Nanobody design against a Verrucomicrobiota DUF5069 protein

The target is a DUF5069 domain-containing protein from Verrucomicrobiota, possibly one domain of a longer chain. Its binding site is mostly helical, with aromatic and aliphatic side chains bordered by charged residues and loops.

Target sequence: MTHPCSPFDALGGLIYFPRMLDKIRLKQRGELAESYLPLLGKGFDGRLCGYLGISYGEVVEKVEAGATDDEILDWTRSEGVPLNETHVLIWNGFSVKRGWDDDGTPVLDGFKKELGIEDRDDVRSFLDYIEVEEGRRP

Starting nanobody: QVQLQESGGGLVQAGGSLRLSCAASGSTLYFYVMGWYRQAPGKQRELVAVIDGGDTDYADSVKGRFTISRDNAKNTVYLQMDSLRPEDTAVYYCNAFPPFFRSRQYWGQGTQVTVSS

A model of the two together, with the target as the first chain:
Amino acid sequence: MTHPCSPFDALGGLIYFPRMLDKIRLKQRGELAESYLPLLGKGFDGRLCGYLGISYGEVVEKVEAGATDDEILDWTRSEGVPLNETHVLIWNGFSVKRGWDDDGTPVLDGFKKELGIEDRDDVRSFLDYIEVEEGRRP
Amino acid sequence: QVQLQESGGGLVQAGGSLRLSCAASGSTLYFYVMGWYRQAPGKQRELVAVIDGGDTDYADSVKGRFTISRDNAKNTVYLQMDSLRPEDTAVYYCNAFPPFFRSRQYWGQGTQVTVSS
Repeated sequence: MTHPCSPFDALGGLIYFPRMLDKIRLKQRGELAESYLPLLGKGFDGRLCGYLGISYGEVVEKVEAGATDDEILDWTRSEGVPLNETHVLIWNGFSVKRGWDDDGTPVLDGFKKELGIEDRDDVRSFLDYIEVEEGRRP
Repeated sequence: QVQLQESGGGLVQAGGSLRLSCAASGSTLYFYVMGWYRQAPGKQRELVAVIDGGDTDYADSVKGRFTISRDNAKNTVYLQMDSLRPEDTAVYYCNAFPPFFRSRQYWGQGTQVTVSS
């Protein structure tokens, strides 16, 4: 089983976007671990789709029909909410900090304790945690 | 870690209603995706309803009849089941997971719902 690509990867400047698409493709190929299946369309998937003004179900249809990342991006720009540089900055800024000194921090702290990394100062957000858990960060 | 306890199951006639509750301990439910699943004898466990923040989603077989909701102050999620049918008979399970990681699904022990014709 393979991990989805990093949540820090970007499409159209928006982080997480390639990871959302990669999870759909991995599932379509039977390569997505079962532990990821409940996540599909939830959490950051749902938040990104809401921000773009598109539905997750339509994204799945496009990906399953063979659309490339660039084709999906073009589609979101034509059918969704038009985003400018400030909107991208806000999405990226929010996403990289989710779990850091906010209402998600107790959840993050619990998972850091379970993974044995509660003393890591460089794991401050959910996205940082994903990098460590999936082995992209030592 | 999260511990989940379902309640509210029982025997009900077709067309009747039940409200299931799932109380959580060990962590707040606010940040978790919460769901209800069911498993009839000899069948695979299937998703019934899910709630993530303010967003809800339902299996086609229960749309318009079932409503999932959450009371964060009581750390409890509910499933209101209306217009019950014999085919809704199953063990109903509460499920929680953080929407960020591939691991850490938490399950309750289940509560039996039996719908008589």

All structures and binding outcomes here are computed, not measured. Numbering runs sequentially along each chain and follows no antibody scheme. Each round mutates the incumbent, the best design so far, and is judged against it.

Round 1 makes F100R in CDR3, where the phenylalanine rests against the target's F44 and F126. Predicted affinity decreases sharply. The variant has no reliable pose, probably because a charged side chain is a poor partner for these nonpolar rings.

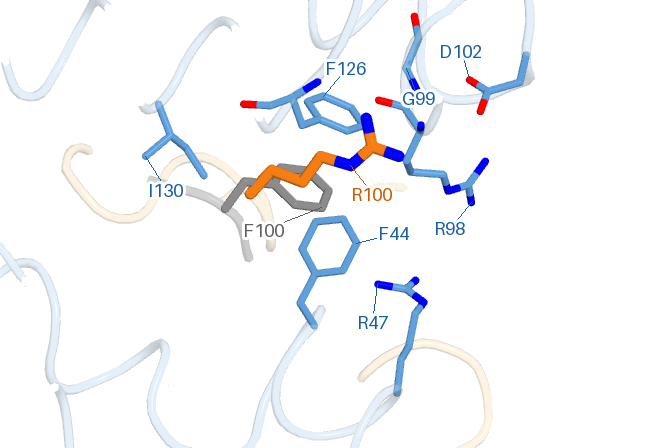
F100R overlaid on the incumbent's pose near target F44, F126 and I130, with the old side chain gray, the new one orange and target residues blue. Each close-up shows one of several predicted models, with close polar atoms joined by dashes; some don't hold up in repeat predictions, and the text doesn't count them.

Round 2 tries D52N in CDR2. The aspartate lies against target K42 and hydrogen-bonds to the backbone of G43. The result is a decrease in predicted affinity, with no dependable pose. Asparagine keeps the size but not the charge, which suggests that a negative group matters beside this lysine.

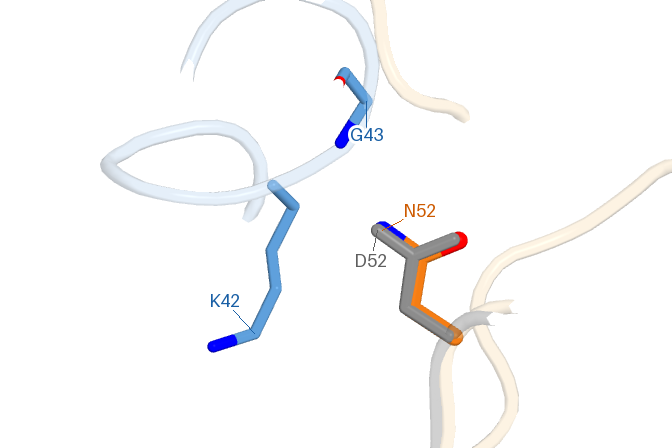
D52N overlaid on the incumbent's pose beside target K42 and G43.

Round 3 combines Y30N/F97W. In CDR1, Y30 grazes target D103, while F97 in CDR3 covers target P38 and L39. Predicted affinity is essentially unchanged, and neither mutation is kept. N30 has no persistent contact, and W97 meets the same partners as before, so the larger ring seems to fit without adding much.

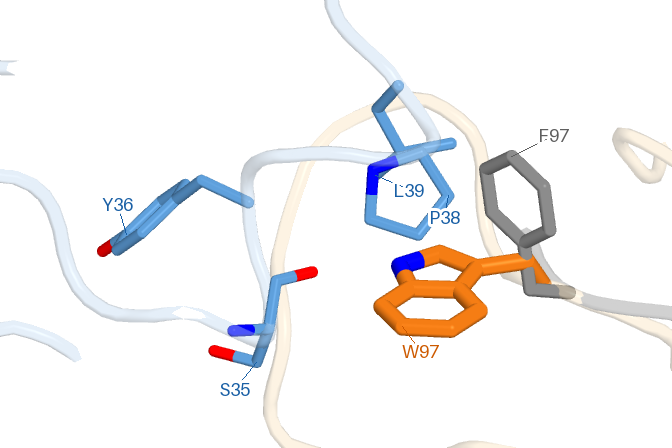
F97W with target S35, Y36, P38 and L39.

In round 4, Y32V replaces a CDR1 tyrosine that leans on target V107. A large decrease in predicted affinity follows, and the binder's placement becomes uncertain. Valine may be too short to reach the target or to support the neighboring loops.

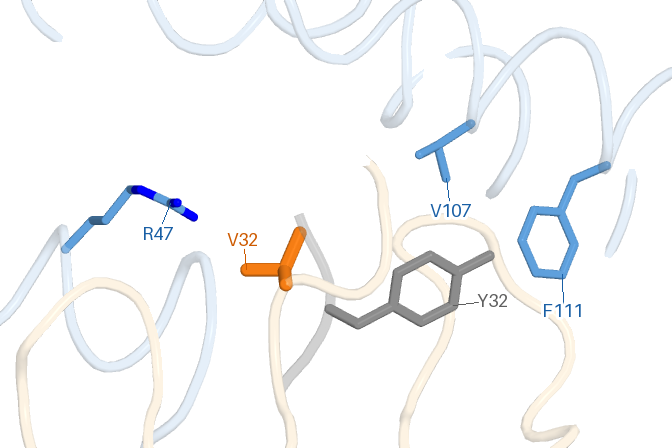
Y32V overlaid on the incumbent's pose near target R47, V107 and F111.

Round 5 makes R102S in CDR3, where the arginine lies along target S35 and Y36. Predicted affinity increases, and this variant becomes the incumbent. Serine touches Y36 and hydrogen-bonds to it. Elsewhere, binder D52 gains a salt bridge with target R47, and binder Q105 bonds to the backbone of S35. The smaller side chain plausibly lets the loop settle more favorably.

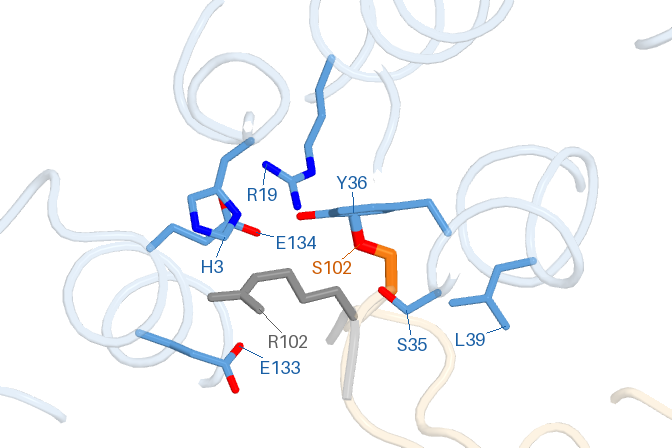
R102S with target S35, Y36, E133 and E134.

Round 6 pairs F31W/S103Q. In CDR1, F31 sits among target R98, G104, V107 and F126, while S103 in CDR3 only brushes target S35 and E133. Here predicted affinity decreases. W31 keeps the same partners and Q103 reaches target M1, but the new D52 salt bridge and Q105 hydrogen bond disappear. Added bulk at either position could be shifting the binder.

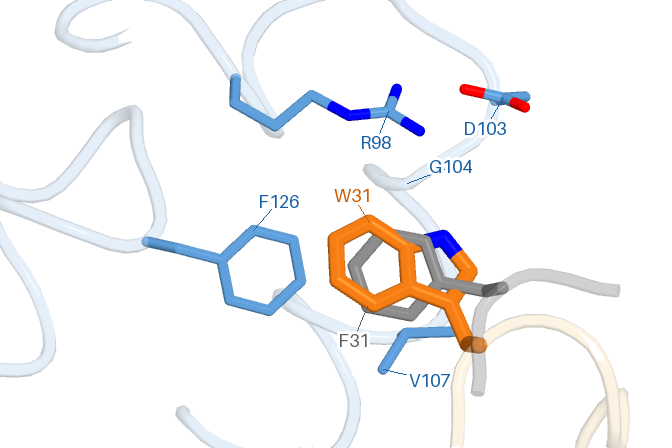
F31W with target R98, G104, V107 and F126.

Round 7 tests P99F in CDR3. The proline touches target G43 and R47 and shares a backbone hydrogen bond with F44. With phenylalanine, predicted affinity increases, so the mutation joins R102S in the incumbent. The ring contacts G43, F44, R47 and F126, probably filling nonpolar space that proline leaves open. The interface also rearranges: binder F100 spreads across more of the target's hydrophobic surface, F101 moves toward Y36, Y32 meets F111, and framework Q1 reaches V107 and F111.

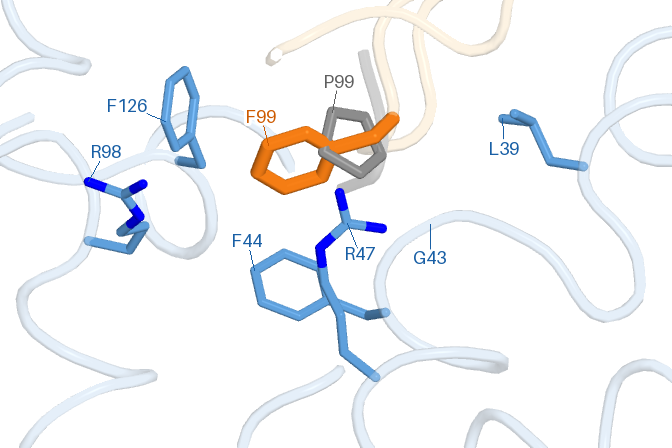
P99F with target G43, F44, R47 and F126.

Round 8 makes D52Y, replacing an aspartate that now engages target K42, the G43 backbone and R47. Predicted affinity decreases steeply, and no convincing pose emerges. Tyrosine cannot form the salt bridge, and its bulk may compound the loss of charge.

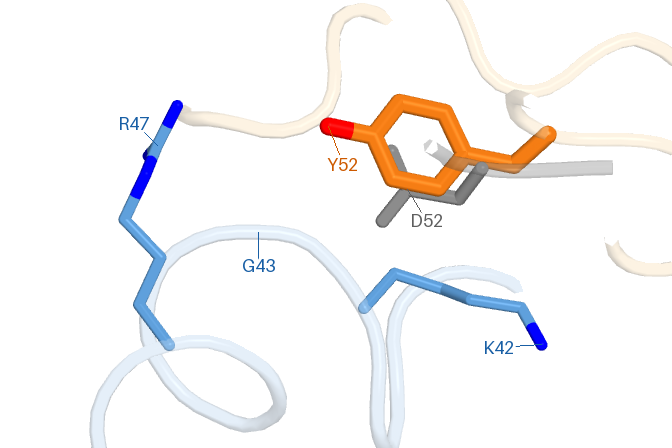
D52Y with target K42, G43 and R47.

Round 9 introduces Y30S/F100S. Binder Y30 skims target R98, whereas F100 nestles among target F44, F111, F126, Y129 and I130. The pair brings a large decrease in predicted affinity. S30 makes no lasting contact, S100 only grazes Y16, L39 and F44, and the D52 salt bridge is lost. Removing the central ring is the likelier cause, though neither mutation is tested alone.

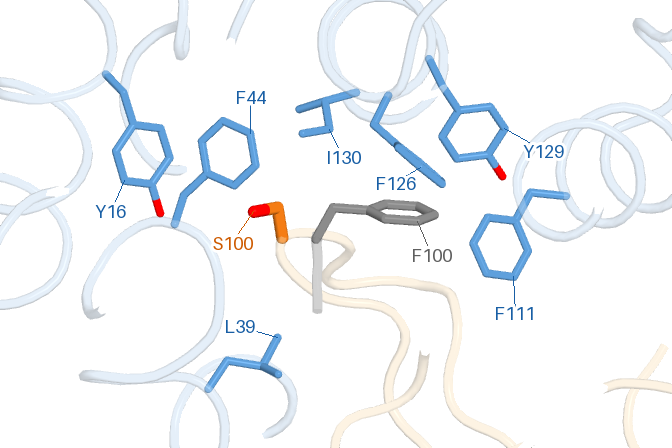
F100S with target F44, F111, F126, Y129 and I130.

In round 10, Y32N/F100Y changes the tyrosine resting on target F111 together with that same central phenylalanine. Predicted affinity decreases greatly, and the complex cannot be placed reliably. The hydroxyl of Y100 may suit its nonpolar surroundings poorly, but losing the ring at binder position 32 could account for the result by itself.

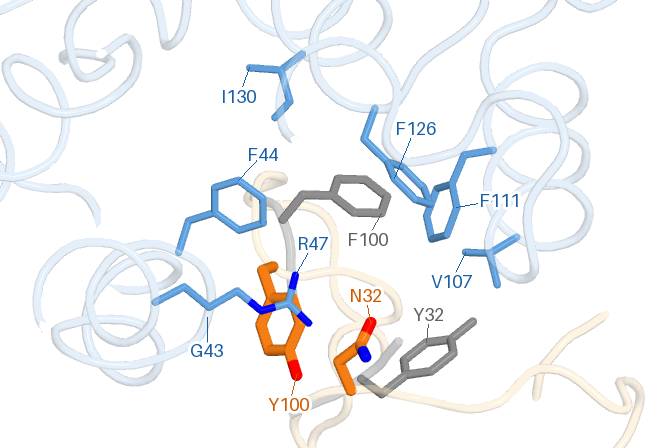
Y32N/F100Y with target F44, V107, F111 and F126.

Round 11 makes Y32K alone, again at the contact with target F111. The decrease in predicted affinity is large, and the pose is unresolved. Since valine also does badly, neither a long charged chain nor a small hydrophobic one appears to stand in for the aromatic ring.

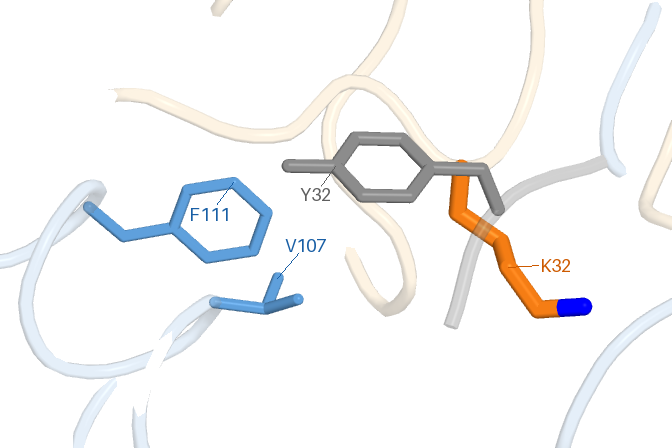
Y32K with target V107 and F111.

Round 12 turns to F31R, where the phenylalanine contacts target R98, D103, G104, V107 and F126. Predicted affinity decreases heavily, with no trustworthy pose. Although D103 offers an opposite charge, arginine would also face R98 and nonpolar side chains, a likely mismatch.

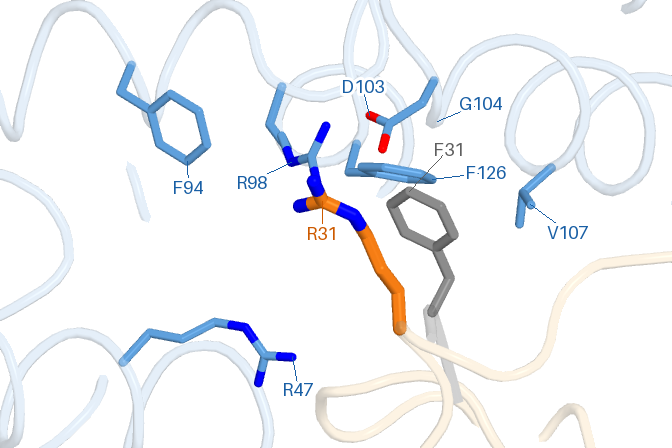
F31R overlaid on the incumbent's pose near target R98, D103, V107 and F126.

Round 13 joins F31A/F99Y. Binder F31 occupies the patch just described, and F99 lies against target G43, F44, R47 and F126. Together they cause a large decrease in predicted affinity. A31 retains only V107, while Y99 trades F126 for contact and a hydrogen bond with R98. Lost packing at position 31 is a plausible reason, but the tyrosine's own effect cannot be separated.

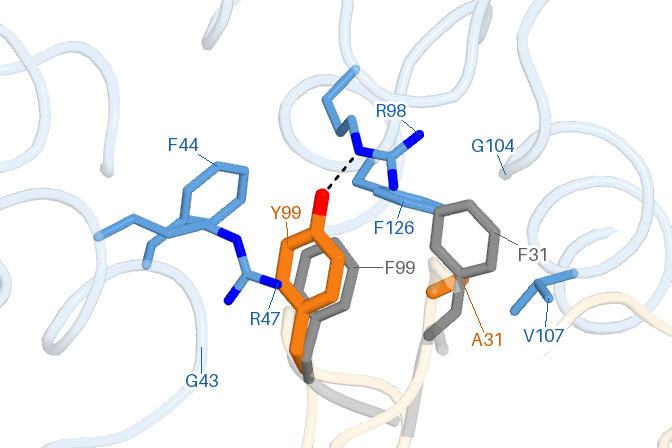
F31A/F99Y with target F44, R47, R98, V107 and F126.

Round 14 makes D52Q at the aspartate that meets target K42, G43 and R47. Predicted affinity decreases sharply. Glutamine preserves the K42 contact and the G43 hydrogen bond but has no salt bridge, and binder F99 also loses R47. Read alongside asparagine and tyrosine, this points to charge as the important feature.

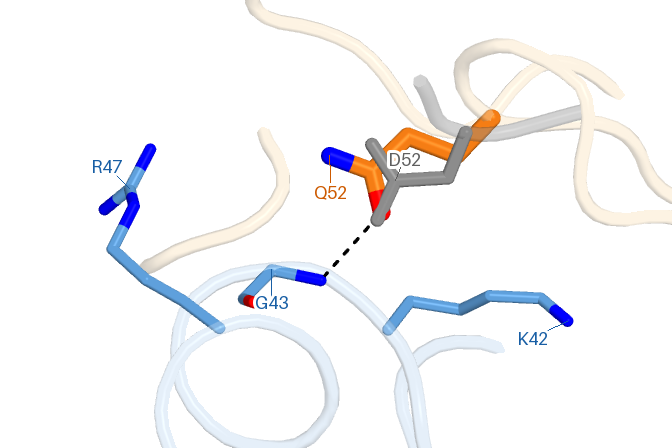
D52Q with target K42, G43 and R47.

Round 15 tries F101N in CDR3, where the ring now touches target S35, Y36, L39 and E134. Predicted affinity holds about level, and the incumbent stays. Asparagine keeps L39 and hydrogen-bonds to target Y16. A large ring seems dispensable in this partly polar setting.

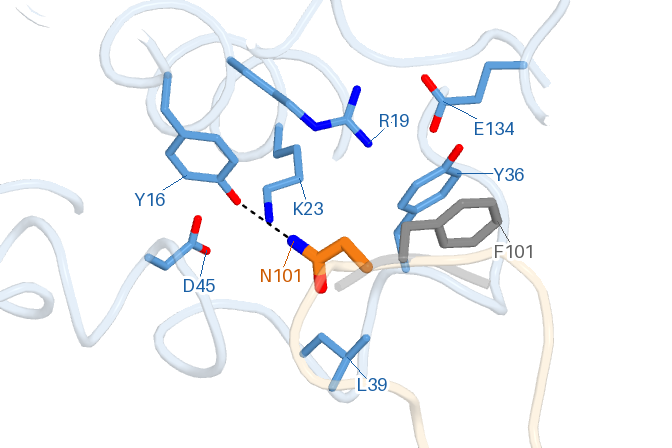
F101N with target Y16, Y36, L39 and E134.

Round 16 combines L29I/F101V. In CDR1, L29 has no regular partner on the target, and F101 still lies by target S35, Y36, L39 and E134. Predicted affinity increases, and both mutations enter the incumbent. I29 stays out of steady contact, while V101 meets F111 and Y129. Binder F100 gives up F44 for V107 and L108, and S102 gains a backbone hydrogen bond to S35. A compact hydrophobic residue may help CDR3 seat itself, although an indirect contribution from I29 remains possible.

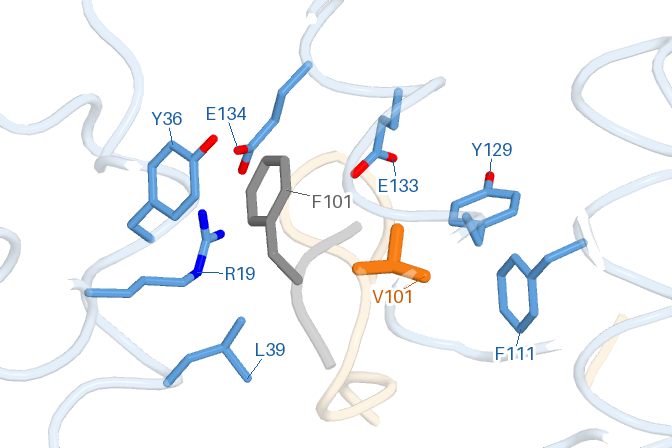
F101V with target Y36, L39, F111 and Y129.

Round 17 makes S102D. The serine touches and hydrogen-bonds to target Y36, and its backbone bonds to S35 and E133. The outcome is a decrease in predicted affinity. Aspartate keeps the S35 and Y36 bonds but loses the one to E133 and brings negative charge close to E133 and E134. Repulsion is the likely cause, and binder V101 also loses contact with F111.

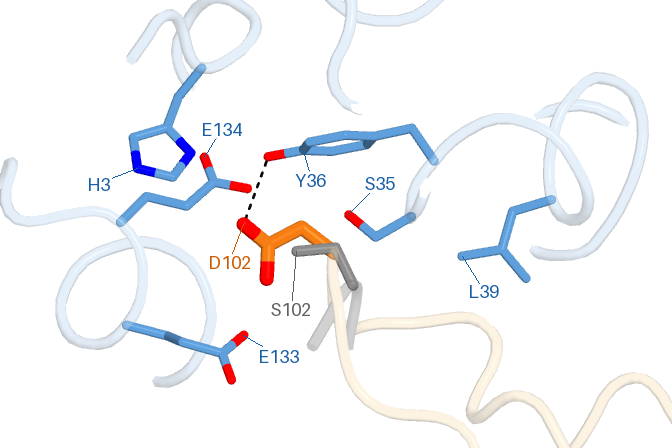
S102D with target S35, Y36, E133 and E134.

The best design overall comes from round 16 and carries L29I/P99F/F101V/R102S. Its predicted affinity is far higher than that of the starting nanobody, though confidence in the modelled interface is only moderate.

Final nanobody: QVQLQESGGGLVQAGGSLRLSCAASGSTIYFYVMGWYRQAPGKQRELVAVIDGGDTDYADSVKGRFTISRDNAKNTVYLQMDSLRPEDTAVYYCNAFPFFVSSRQYWGQGTQVTVSS

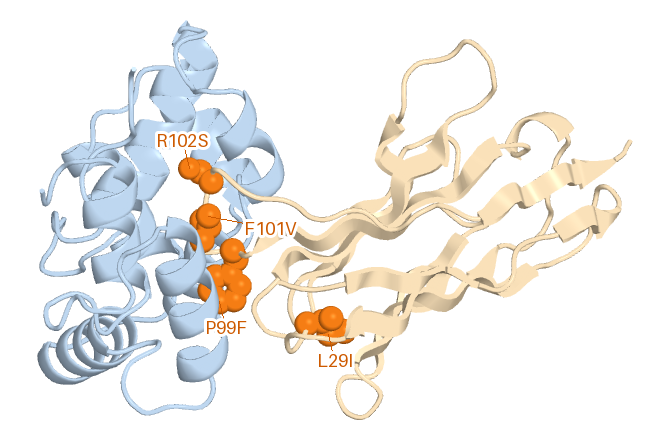
The final complex, with the target pale blue, the binder pale orange and side chains that differ from the start as orange spheres.

For this target, the predictions favor an aromatic core. Binder F100 covers the hydrophobic surface around target F111, F126, Y129 and I130, with F99 against G43, F44 and R47. In CDR1, F31 sits between target R98, V107 and F126, and Y32 rests on F111. Every variant that replaces F31, Y32 or F100 has lower predicted affinity, so small or charged residues are best avoided there. Even the conservative F31W and F100Y lack support, though both appear only in pairs.

Around that core, the predictions favor aspartate at binder position 52, facing target K42 and R47, over neutral substitutes. Position 101 needs no ring, and valine does well there alongside I29. Position 102 suits a small, neutral hydrogen-bonding residue beside target Y36, without arginine's bulk or a negative charge near E133 and E134. Binder positions 30 and 97 appear more tolerant. The modelled salt bridges from binder D57 to target K42 and from binder R104 to target E114 complete the rim, but their importance is untested.